Engineer: The target is a flavodoxin-like domain-containing protein from Eubacteriales: MDYMVVYSSKTGNTKKIATEIFSALPGMSKDMQSMEEYRGKDAEIFFIGFWVNRGTCDISVIDMLSELHGKKVALFGTCGMGREAAYFRSIEQKVNVWIPDDCEYLGTFLCQGKMPMQVRENYEIPMEDPERELWRKKMLRNFDEGLFHPNEEDLRQARMFVEQVLKKC

The starting nanobody, numbered sequentially along its chain, is: QLQLVETGGGLVKPGGSLRLSCVVSGQTSDGDPQAWVRQAPGKELEWVSSIAPVLGFIFYEDSVKGRFTISTDNAKNTLYLQMSSLKPEDTAVYYCARTDVYEISRYYWGQGTQVTVSS

Backbone model:
């Protein structure tokens, strides 16, 4: 049984999850490559990882998905801006449409990742309107919680995701 | 560059209902904060309701709680405000507003839609 883990990562968040997925996959017939390294090495099951940018993935992920034919595909990703379940579902829906019709979609795993400091800086200026000030404070708390993500619980959930994917095969 | 267009305003009797719509065109993210803001004649802007999906945040100004409901339809890129039990005090121009979750100091505004609650 052959597995390929391919990931796009900016800050290491997605690479951390990719590494855990790769380690959880059984046997020796497996490989892990960054999107920049990937040159079309074949496998039966692809785990494709992305970082969330403005509610979707980067273009390199879309390009790779469009070239797959007759494969089984699982998605994974990290999101610096949140962890709300409805928001994660919207991200999943925007990315999984790029999986070709002749491929089998096996599901998506998303978790929180560390937000870039430049984004946090945009939240550091207090706002006069109480409604916007309340939301700004919630976002700062979200950023600070995210400093430790992906954490050990996220890694455990990634391992559970591998088990769930393999049960569908 | 975003463009926001409000519709659904009009004249309604006290106790009536209206649904405002705000259609957004341009590059957007489902995580972006969105709001309804109103201005009555001679008054300052008042933030009526907002939604920020990233954290499941929803806000209602006290005078509209239980009467107004904010919602979105991501497939149509549309923000809604369902207004019921309307009062003369709700008479205002209603604007939709949207910000980039990555750059929260900048809001994009629609041109507004008039709501008039009168006998």
């Amino acid at each position: 049984m052959d597995y390929m883990v391919v990931y796009s990562s900016k800050t290491g968040n997605t690479k951390k999850i990719a590494t855990e997925i790769f380690s959880a996959l059984p046997g020796m017939s497996k490989d892990m490559q960054s999107m920049e390294e990937y040159r079309g090495k074949d496998a039966e099951i692809f785990f494709i990882g992305f970082w969330v940018n403005r509610g979707t993935c980067d273009i390199s992920v879309i390009d790779m998905l469009s070239e797959l034919h007759g494969k089984k595909v699982a998605l994974f990703g990290t999101c610096g801006m949140g962890r709300e379940a409805a928001y994660f579902r919207s991200i999943e829906q925007k990315v999984n449409v790029w999986i070709p019709d002749d491929c089998e979609y096996l599901g998506t795993f998303l978790c929180q990742g560390k937000m870039p400091m430049q984004v946090r800086e945009n939240y550091e200026i207090p706002m006069e309107d109480p409604e916007r000030e309340l939301w700004r404070k919630k976002m700062l708390r979200n950023f600070d919680e995210g400093l430790f993500h992906p954490n050990e619980e996220d890694l455990r959930q990634a391992r559970m995701f591998v088990e769930q994917v393999l049960k569908k095969c | 560059q975003l463009q926001l267009v409000e519709t659904g305003g009009g004249l309604v009797k006290p106790g009536g209902s209206l649904r405002l719509s705000c259609v957004v065109s341009g590059q957007t993210s489902d995580g972006d904060p969105q709001a309804w803001v109103r201005q009555a004649p001679g008054k300052e802007l008042e933030w009526v309701s907002s939604i920020a999906p990233v954290l499941g945040f929803i806000f209602y100004e006290d005078s509209v709680k239980g009467r107004f409901t904010i919602s979105t339809d991501n497939a149509k890129n549309t923000l809604y405000l369902q207004m019921s039990s309307l009062k003369p005090e709700d008479t205002a121009v209603y604007y939709c507003a949207r910000t980039d979750v990555y750059e929260i100091s900048r809001y994009y505004w629609g041109q507004g839609t008039q709501v008039t609650v009168s006998s």

Analyst: All structures and outcomes here are computed predictions, and none has been confirmed by experiment.

Engineer: The first round gives the binder threonine in place of both Ser29 and Val101. Ser29 hydrogen-bonds to the backbone of target Arg54, while Val101 rests against target Met81 and Trp135. What happens?

Analyst: The pair is predicted to be strongly deleterious, so the starting design remains the baseline. No reliable binding pose emerges. A hydroxyl at 101 may suit those nonpolar neighbours poorly, though either mutation could be responsible.

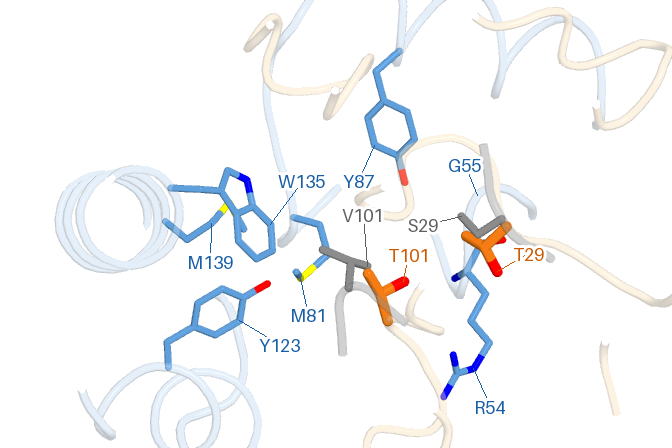
Threonines in place of Ser29 and Val101, overlaid on the baseline pose near target Arg54, Met81 and Trp135, with old side chains gray, new ones orange and target residues blue. Each close-up shows one of several predicted models, with close polar atoms joined by dashes; only those that persist from model to model count as bonds in the text.

Engineer: What about arginine in place of Ser29 and phenylalanine in place of Leu55? That CDR2 leucine touches target Lys138, Met139 and Asn142.

Analyst: This is predicted to weaken binding greatly, and the binder cannot be placed with confidence. Arginine might repel target Arg54, or the ring might crowd the leucine's site.

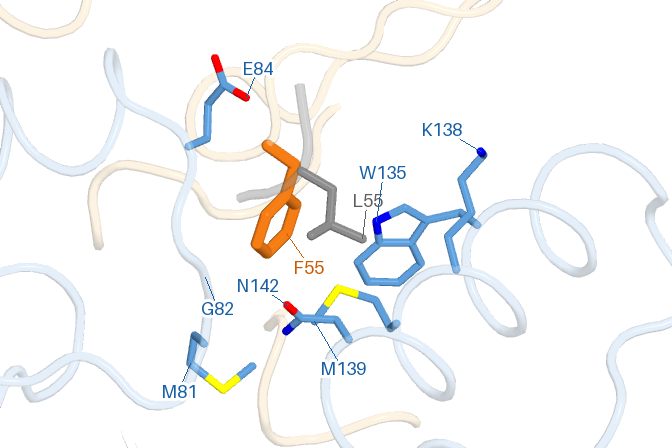
Phenylalanine in place of Leu55, overlaid on the baseline pose near target Lys138, Met139 and Asn142.

Engineer: Next come asparagine in place of Asp30, methionine in place of Leu55 and proline in place of Phe57. Asp30 forms a salt bridge with target Lys94, and Phe57 covers target Leu134, Trp135 and Lys138.

Analyst: Predicted binding falls sharply, leaving no dependable pose. Losing a charge and an aromatic surface could both matter, but the mutations cannot be separated.

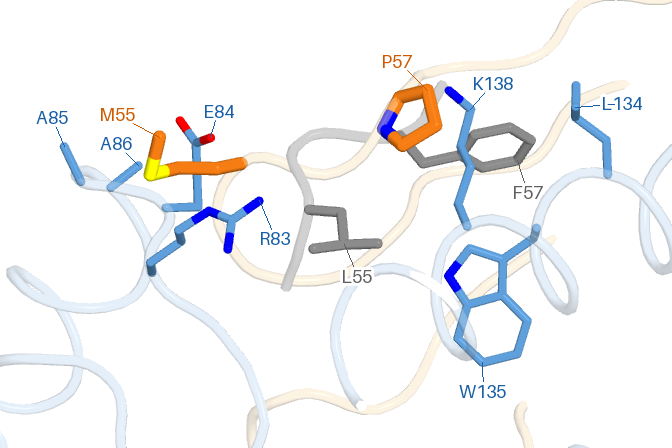
Methionine in place of Leu55 and proline in place of Phe57, overlaid on the baseline pose near target Leu134, Trp135 and Lys138.

Engineer: And aspartate in place of Gly56, tyrosine in place of Phe59 and proline in place of Ile104? On the target, Gly56 grazes Glu84, Phe59 meets Glu131, and CDR3's Ile104 touches Asn122, Tyr123, Met127, Trp135 and Arg136.

Analyst: Together they are predicted to be beneficial, and all enter the baseline. Tyr59 keeps target Glu131, Pro104 retains only Asn122 and Tyr123, and Asp56 sits near the like-charged Glu84. Those contacts hardly explain a gain, although binder Val54 and Leu55 now reach target Trp135.

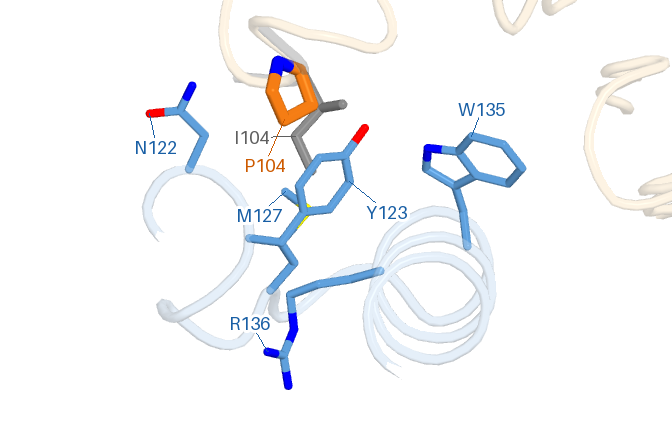
Proline in place of Ile104, beside target Asn122, Tyr123 and Met127.

Engineer: How do tyrosine in place of Ser29 and aspartate in place of Pro53 fare? Ser29 contacts target Arg54, and Pro53 only brushes target Glu84 and Tyr87.

Analyst: They are predicted to strengthen binding, so both carry forward. Tyr29 lies against Arg54 without serine's hydrogen bond, and Asp53 scarcely reaches Tyr87. A new backbone hydrogen bond between binder Leu55 and target Glu84 may contribute.

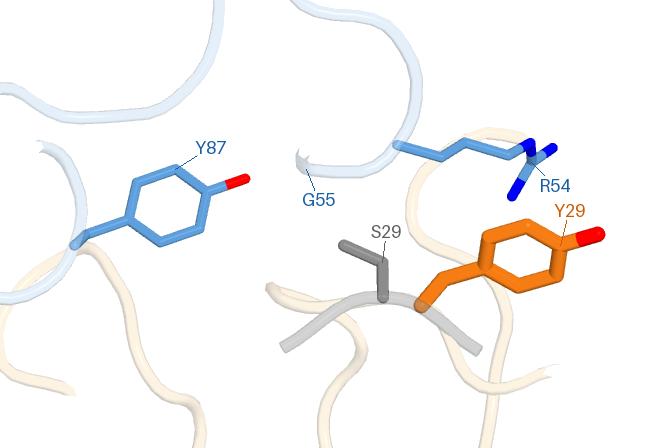
Tyrosine in place of Ser29, near target Arg54, Gly55 and Tyr87.

Engineer: Now take glutamate in place of Tyr102 and tryptophan in place of Tyr107, both in CDR3. Tyr102 contacts target Arg54, Met115 and Val119, and Tyr107 leans on target Arg132.

Analyst: The predicted effect is severely deleterious, with no trustworthy pose. Glutamate could in principle pair with Arg54, but probably replaces a ring poorly beside Met115 and Val119. The bulkier tryptophan may also interfere.

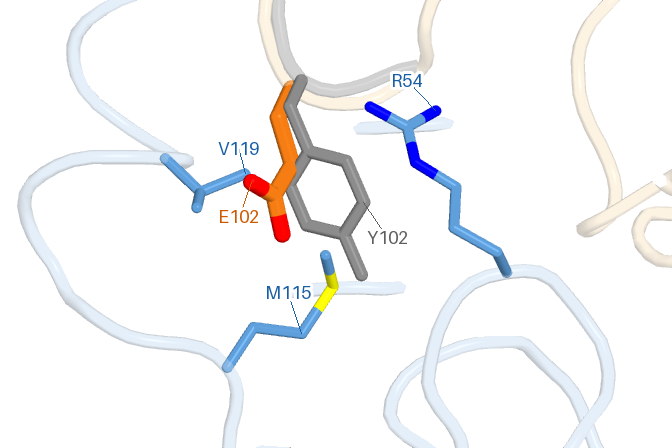
Glutamate in place of Tyr102, with target Arg54, Met115 and Val119.

Engineer: What of glutamine in place of Leu55 and tryptophan in place of Phe57? Both old residues lie on the target helix bearing Trp135 and Lys138.

Analyst: Binding is predicted to be much weaker. Gln55 hydrogen-bonds to target Asn142 but loses Met139, while Trp57 trades target Leu134 for Glu131. Binder Asp30 also loses its salt bridge. The new polar contact seems a poor exchange for nonpolar packing.

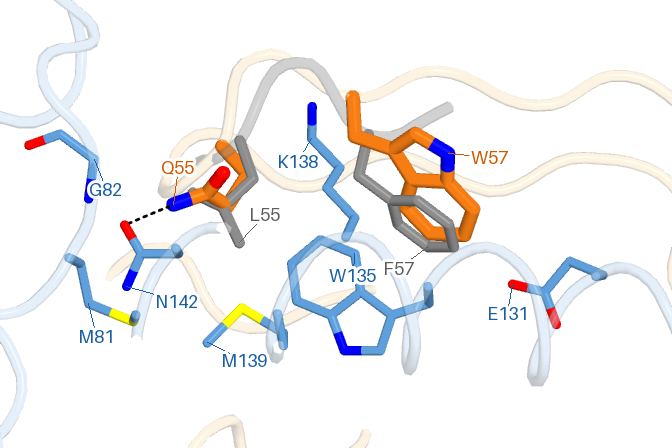
Glutamine in place of Leu55 and tryptophan in place of Phe57, near target Trp135, Lys138 and Asn142.

Engineer: The next round has phenylalanine in place of Tyr59 and valine in place of Tyr107. Tyr59 now spans target Pro130, Glu131 and Leu134, and Tyr107 still meets target Arg132.

Analyst: This is predicted to be beneficial and becomes the baseline. Phe59 keeps the same partners, suggesting the hydroxyl is dispensable. Val107 hardly reaches Arg132, but binder Thr99 now packs against that arginine and hydrogen-bonds to it, perhaps because the smaller valine leaves room.

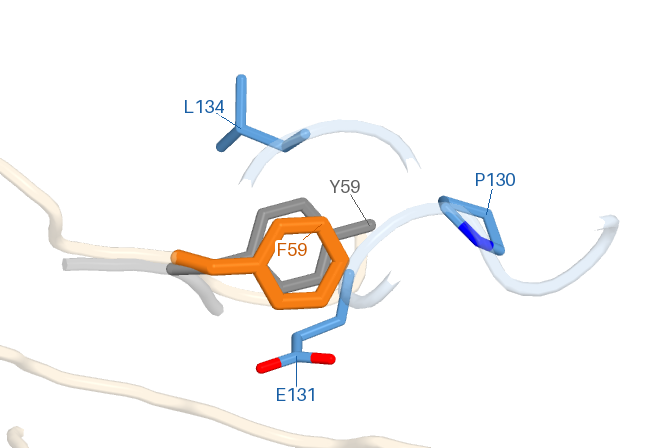
Phenylalanine in place of Tyr59, beside target Pro130, Glu131 and Leu134.

Engineer: Suppose phenylalanine goes in place of both Leu55 and Tyr102. Leu55 sits among target Met81, Trp135 and Met139, and Tyr102 hydrogen-bonds to the backbone of target Arg54.

Analyst: A large loss of binding is predicted, and the pose is unresolved. Both variants carrying Phe55 behave this way, which suggests a poor fit for the ring, though neither isolates it.

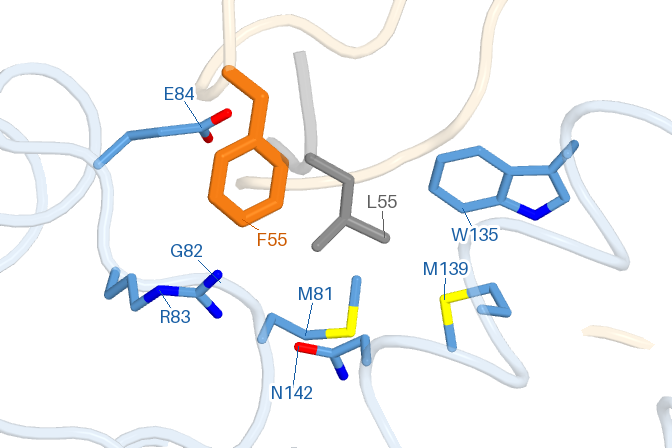
Phenylalanine in place of Leu55, overlaid on the baseline pose among target Met81, Trp135 and Met139.

Engineer: What follows from aspartate in place of Phe57 and glycine in place of Asp100? Phe57 covers target Glu131, Leu134, Trp135 and Lys138, while Asp100 forms a salt bridge with target Arg54.

Analyst: They are predicted to be highly deleterious. No convincing complex forms in the prediction. Plausibly, aspartate sacrifices packing and repels Glu131, while glycine gives up the charge pairing and loosens CDR3.

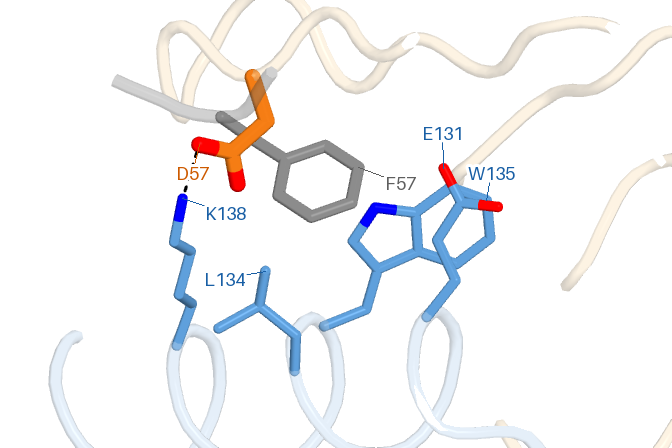
Aspartate in place of Phe57, with target Glu131, Leu134, Trp135 and Lys138.

Engineer: Consider leucine in place of Pro33, which touches target Trp135, and histidine in place of Phe59, which spans target Pro130, Glu131 and Leu134.

Analyst: Predicted binding drops steeply. Leu33 adds target Arg132, and His59 hydrogen-bonds to Glu131 but leaves Pro130. Binder Ala52 and Leu55 both lose Trp135, so disturbed packing around that tryptophan may outweigh the additions.

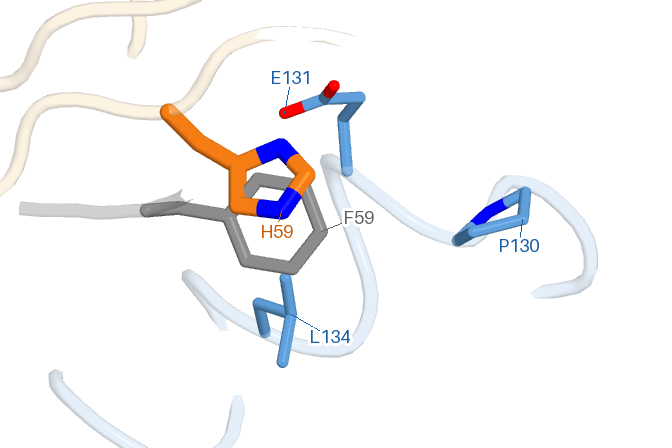
Histidine in place of Phe59, near target Pro130, Glu131 and Leu134.

Engineer: How about aspartate in place of Tyr29 and proline in place of Asp53? Tyr29 rests on target Arg54, and Asp53 skims target Glu84 and Tyr87.

Analyst: The pair is predicted to strengthen binding and joins the baseline. Asp29 keeps Arg54 and hydrogen-bonds to target Tyr87 and the backbone of target Gly55. Binder Thr28 gains a backbone hydrogen bond with target Lys94. This polar network may explain the gain, although the restored Pro53, with little target contact, could also steady CDR2.

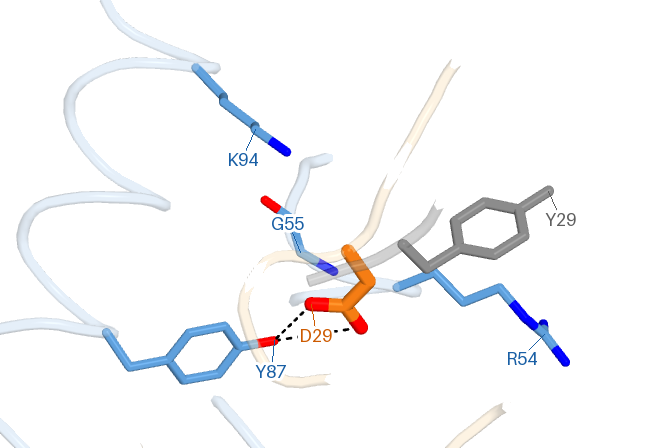
Aspartate in place of Tyr29, with target Arg54, Gly55, Tyr87 and Lys94.

Engineer: Then phenylalanine in place of both Asp29 and Tyr102? Asp29 makes those hydrogen bonds, and Tyr102 lies against target Arg54 and Met115.

Analyst: That is predicted to be deleterious. Phe102 keeps its partners and adds target Val119, whereas Phe29 retains only Arg54. Lost hydrogen bonds in CDR1 look like the more probable cause.

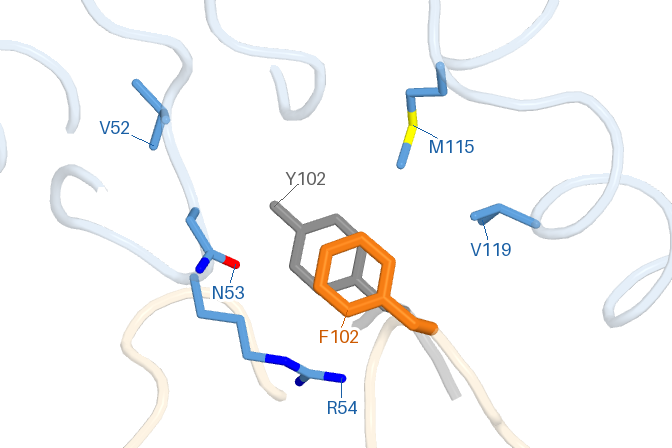
Phenylalanine in place of Tyr102, beside target Arg54, Met115 and Val119.

Engineer: What about leucine in place of Gly31 and isoleucine in place of Val101? Gly31 grazes target Tyr87, and Val101 contacts target Met81 and Met139.

Analyst: They are predicted to weaken binding substantially. Leu31 reaches Met81 and Tyr87, but Ile101 loses Met81, and binder Asp30 loses its salt bridge with target Lys94. The extra bulk may displace neighbouring contacts.

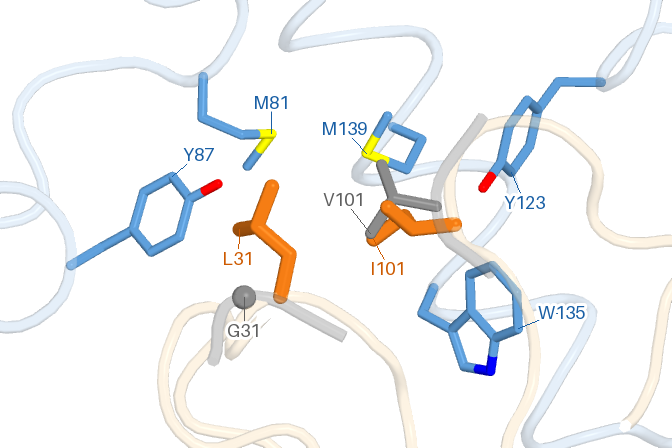
Leucine in place of Gly31 and isoleucine in place of Val101, near target Met81, Tyr87 and Met139.

Engineer: Next are proline in place of Asp29 and glutamine in place of Asp30. Both aspartates touch target Tyr87, and Asp30 also bonds to target Ser90 and Lys94.

Analyst: Weaker binding is predicted. Pro29 only brushes target Arg54, and Gln30 makes just a backbone hydrogen bond with Tyr87. Removing the carboxylates probably dismantles much of CDR1's polar network.

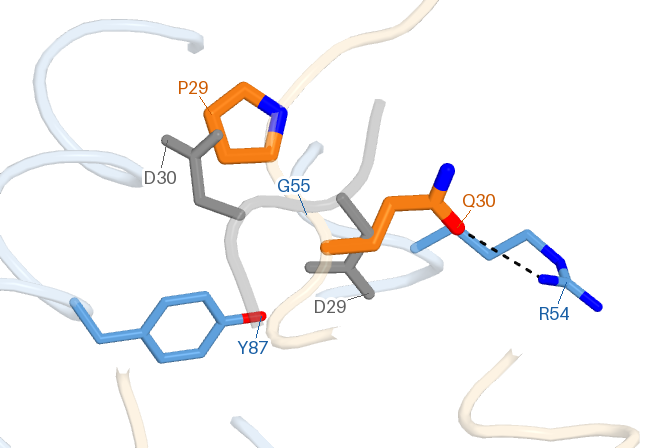
Proline in place of Asp29 and glutamine in place of Asp30, with the old binder overlaid on the new pose near target Arg54, Gly55 and Tyr87.

Engineer: And glutamate in place of Gly31, with threonine in place of Ser50? Gly31 has only its glancing contact, and Ser50 hydrogen-bonds to target Glu131.

Analyst: This combination is predicted to be deleterious. Thr50 keeps Glu131, and Glu31 hydrogen-bonds to target Tyr87. Binder Asp29 gains a salt bridge with target Arg54 but loses its bonds to Gly55 and Tyr87, so the acidic side chains may compete for one site.

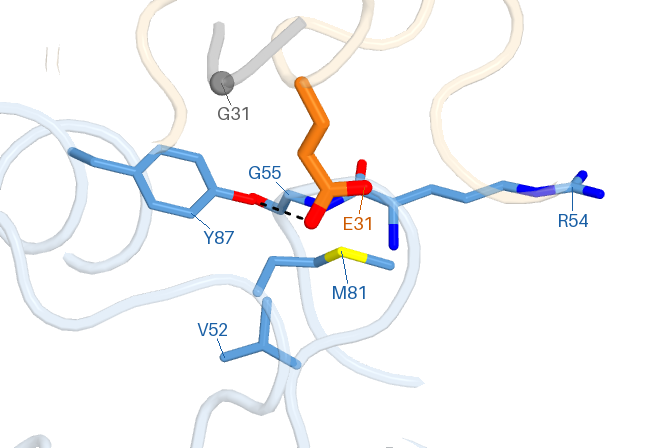
Glutamate in place of Gly31, among target Arg54, Gly55, Met81 and Tyr87.

Engineer: What happens with histidine in place of Ala52 and tryptophan in place of Pro104? Ala52 touches target Trp135, and Pro104 meets target Asn122 and Tyr123.

Analyst: The mutations are predicted to weaken binding. His52 adds a hydrogen bond to target Glu131, and Trp104 spreads onto target Met127, Arg132, Trp135 and Arg136. These added contacts do not explain the decline, though binder Leu55 parting from target Met81 hints at a shifted fit.

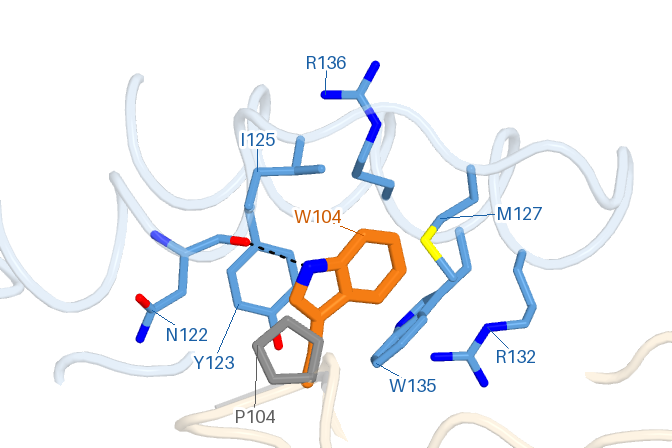
Tryptophan in place of Pro104, near target Asn122, Tyr123, Arg132 and Trp135.

Engineer: Which design comes out best overall?

Analyst: The baseline from round twelve, which is predicted to bind far better than the start. It carries aspartate in place of Ser29 and Gly56, proline in place of Ile104, and valine in place of Tyr107: QLQLVETGGGLVKPGGSLRLSCVVSGQTDDGDPQAWVRQAPGKELEWVSSIAPVLDFIFYEDSVKGRFTISTDNAKNTLYLQMSSLKPEDTAVYYCARTDVYEPSRVYWGQGTQVTVSS

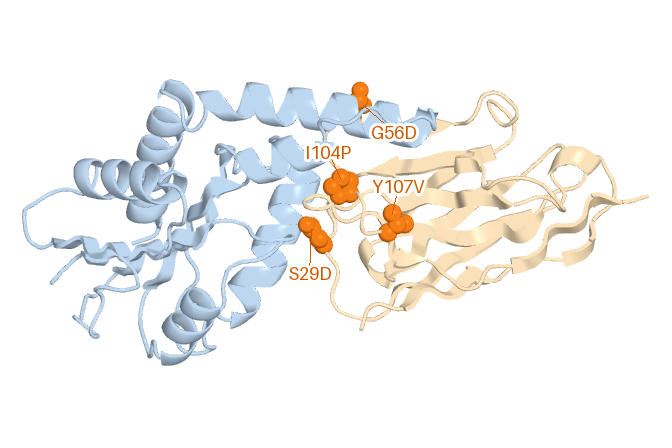
The whole final complex, with the target pale blue, the binder pale orange and side chains that differ from the start as orange spheres.

Engineer: So what does this target want from a binder?

Analyst: The mutations come in groups, so preferences at single positions are inferences. The predictions favor compact nonpolar side chains around target Met81, Trp135 and Met139, supplied by binder Pro33, Ala52, Val54, Leu55 and Val101. They favor phenylalanines at binder 57 and 59 along the target helix from Pro130 to Lys138, and an aromatic ring at 102 beside target Arg54 and Met115.

Around that core, they favor short polar side chains. Binder Asp29 bonds to target Gly55 and Tyr87, Asp30 to Ser90 and Lys94, Asp100 to Arg54, Ser50 to Glu131, and Thr99 to Arg132.

They disfavor variants that remove those aspartates, put a charge in place of the rings at 57 or 102, replace Leu55 or Val101, or add bulk at binder 31, 33 or 52. Extra contacts from a larger side chain often accompany weaker predicted binding when its neighbours lose theirs.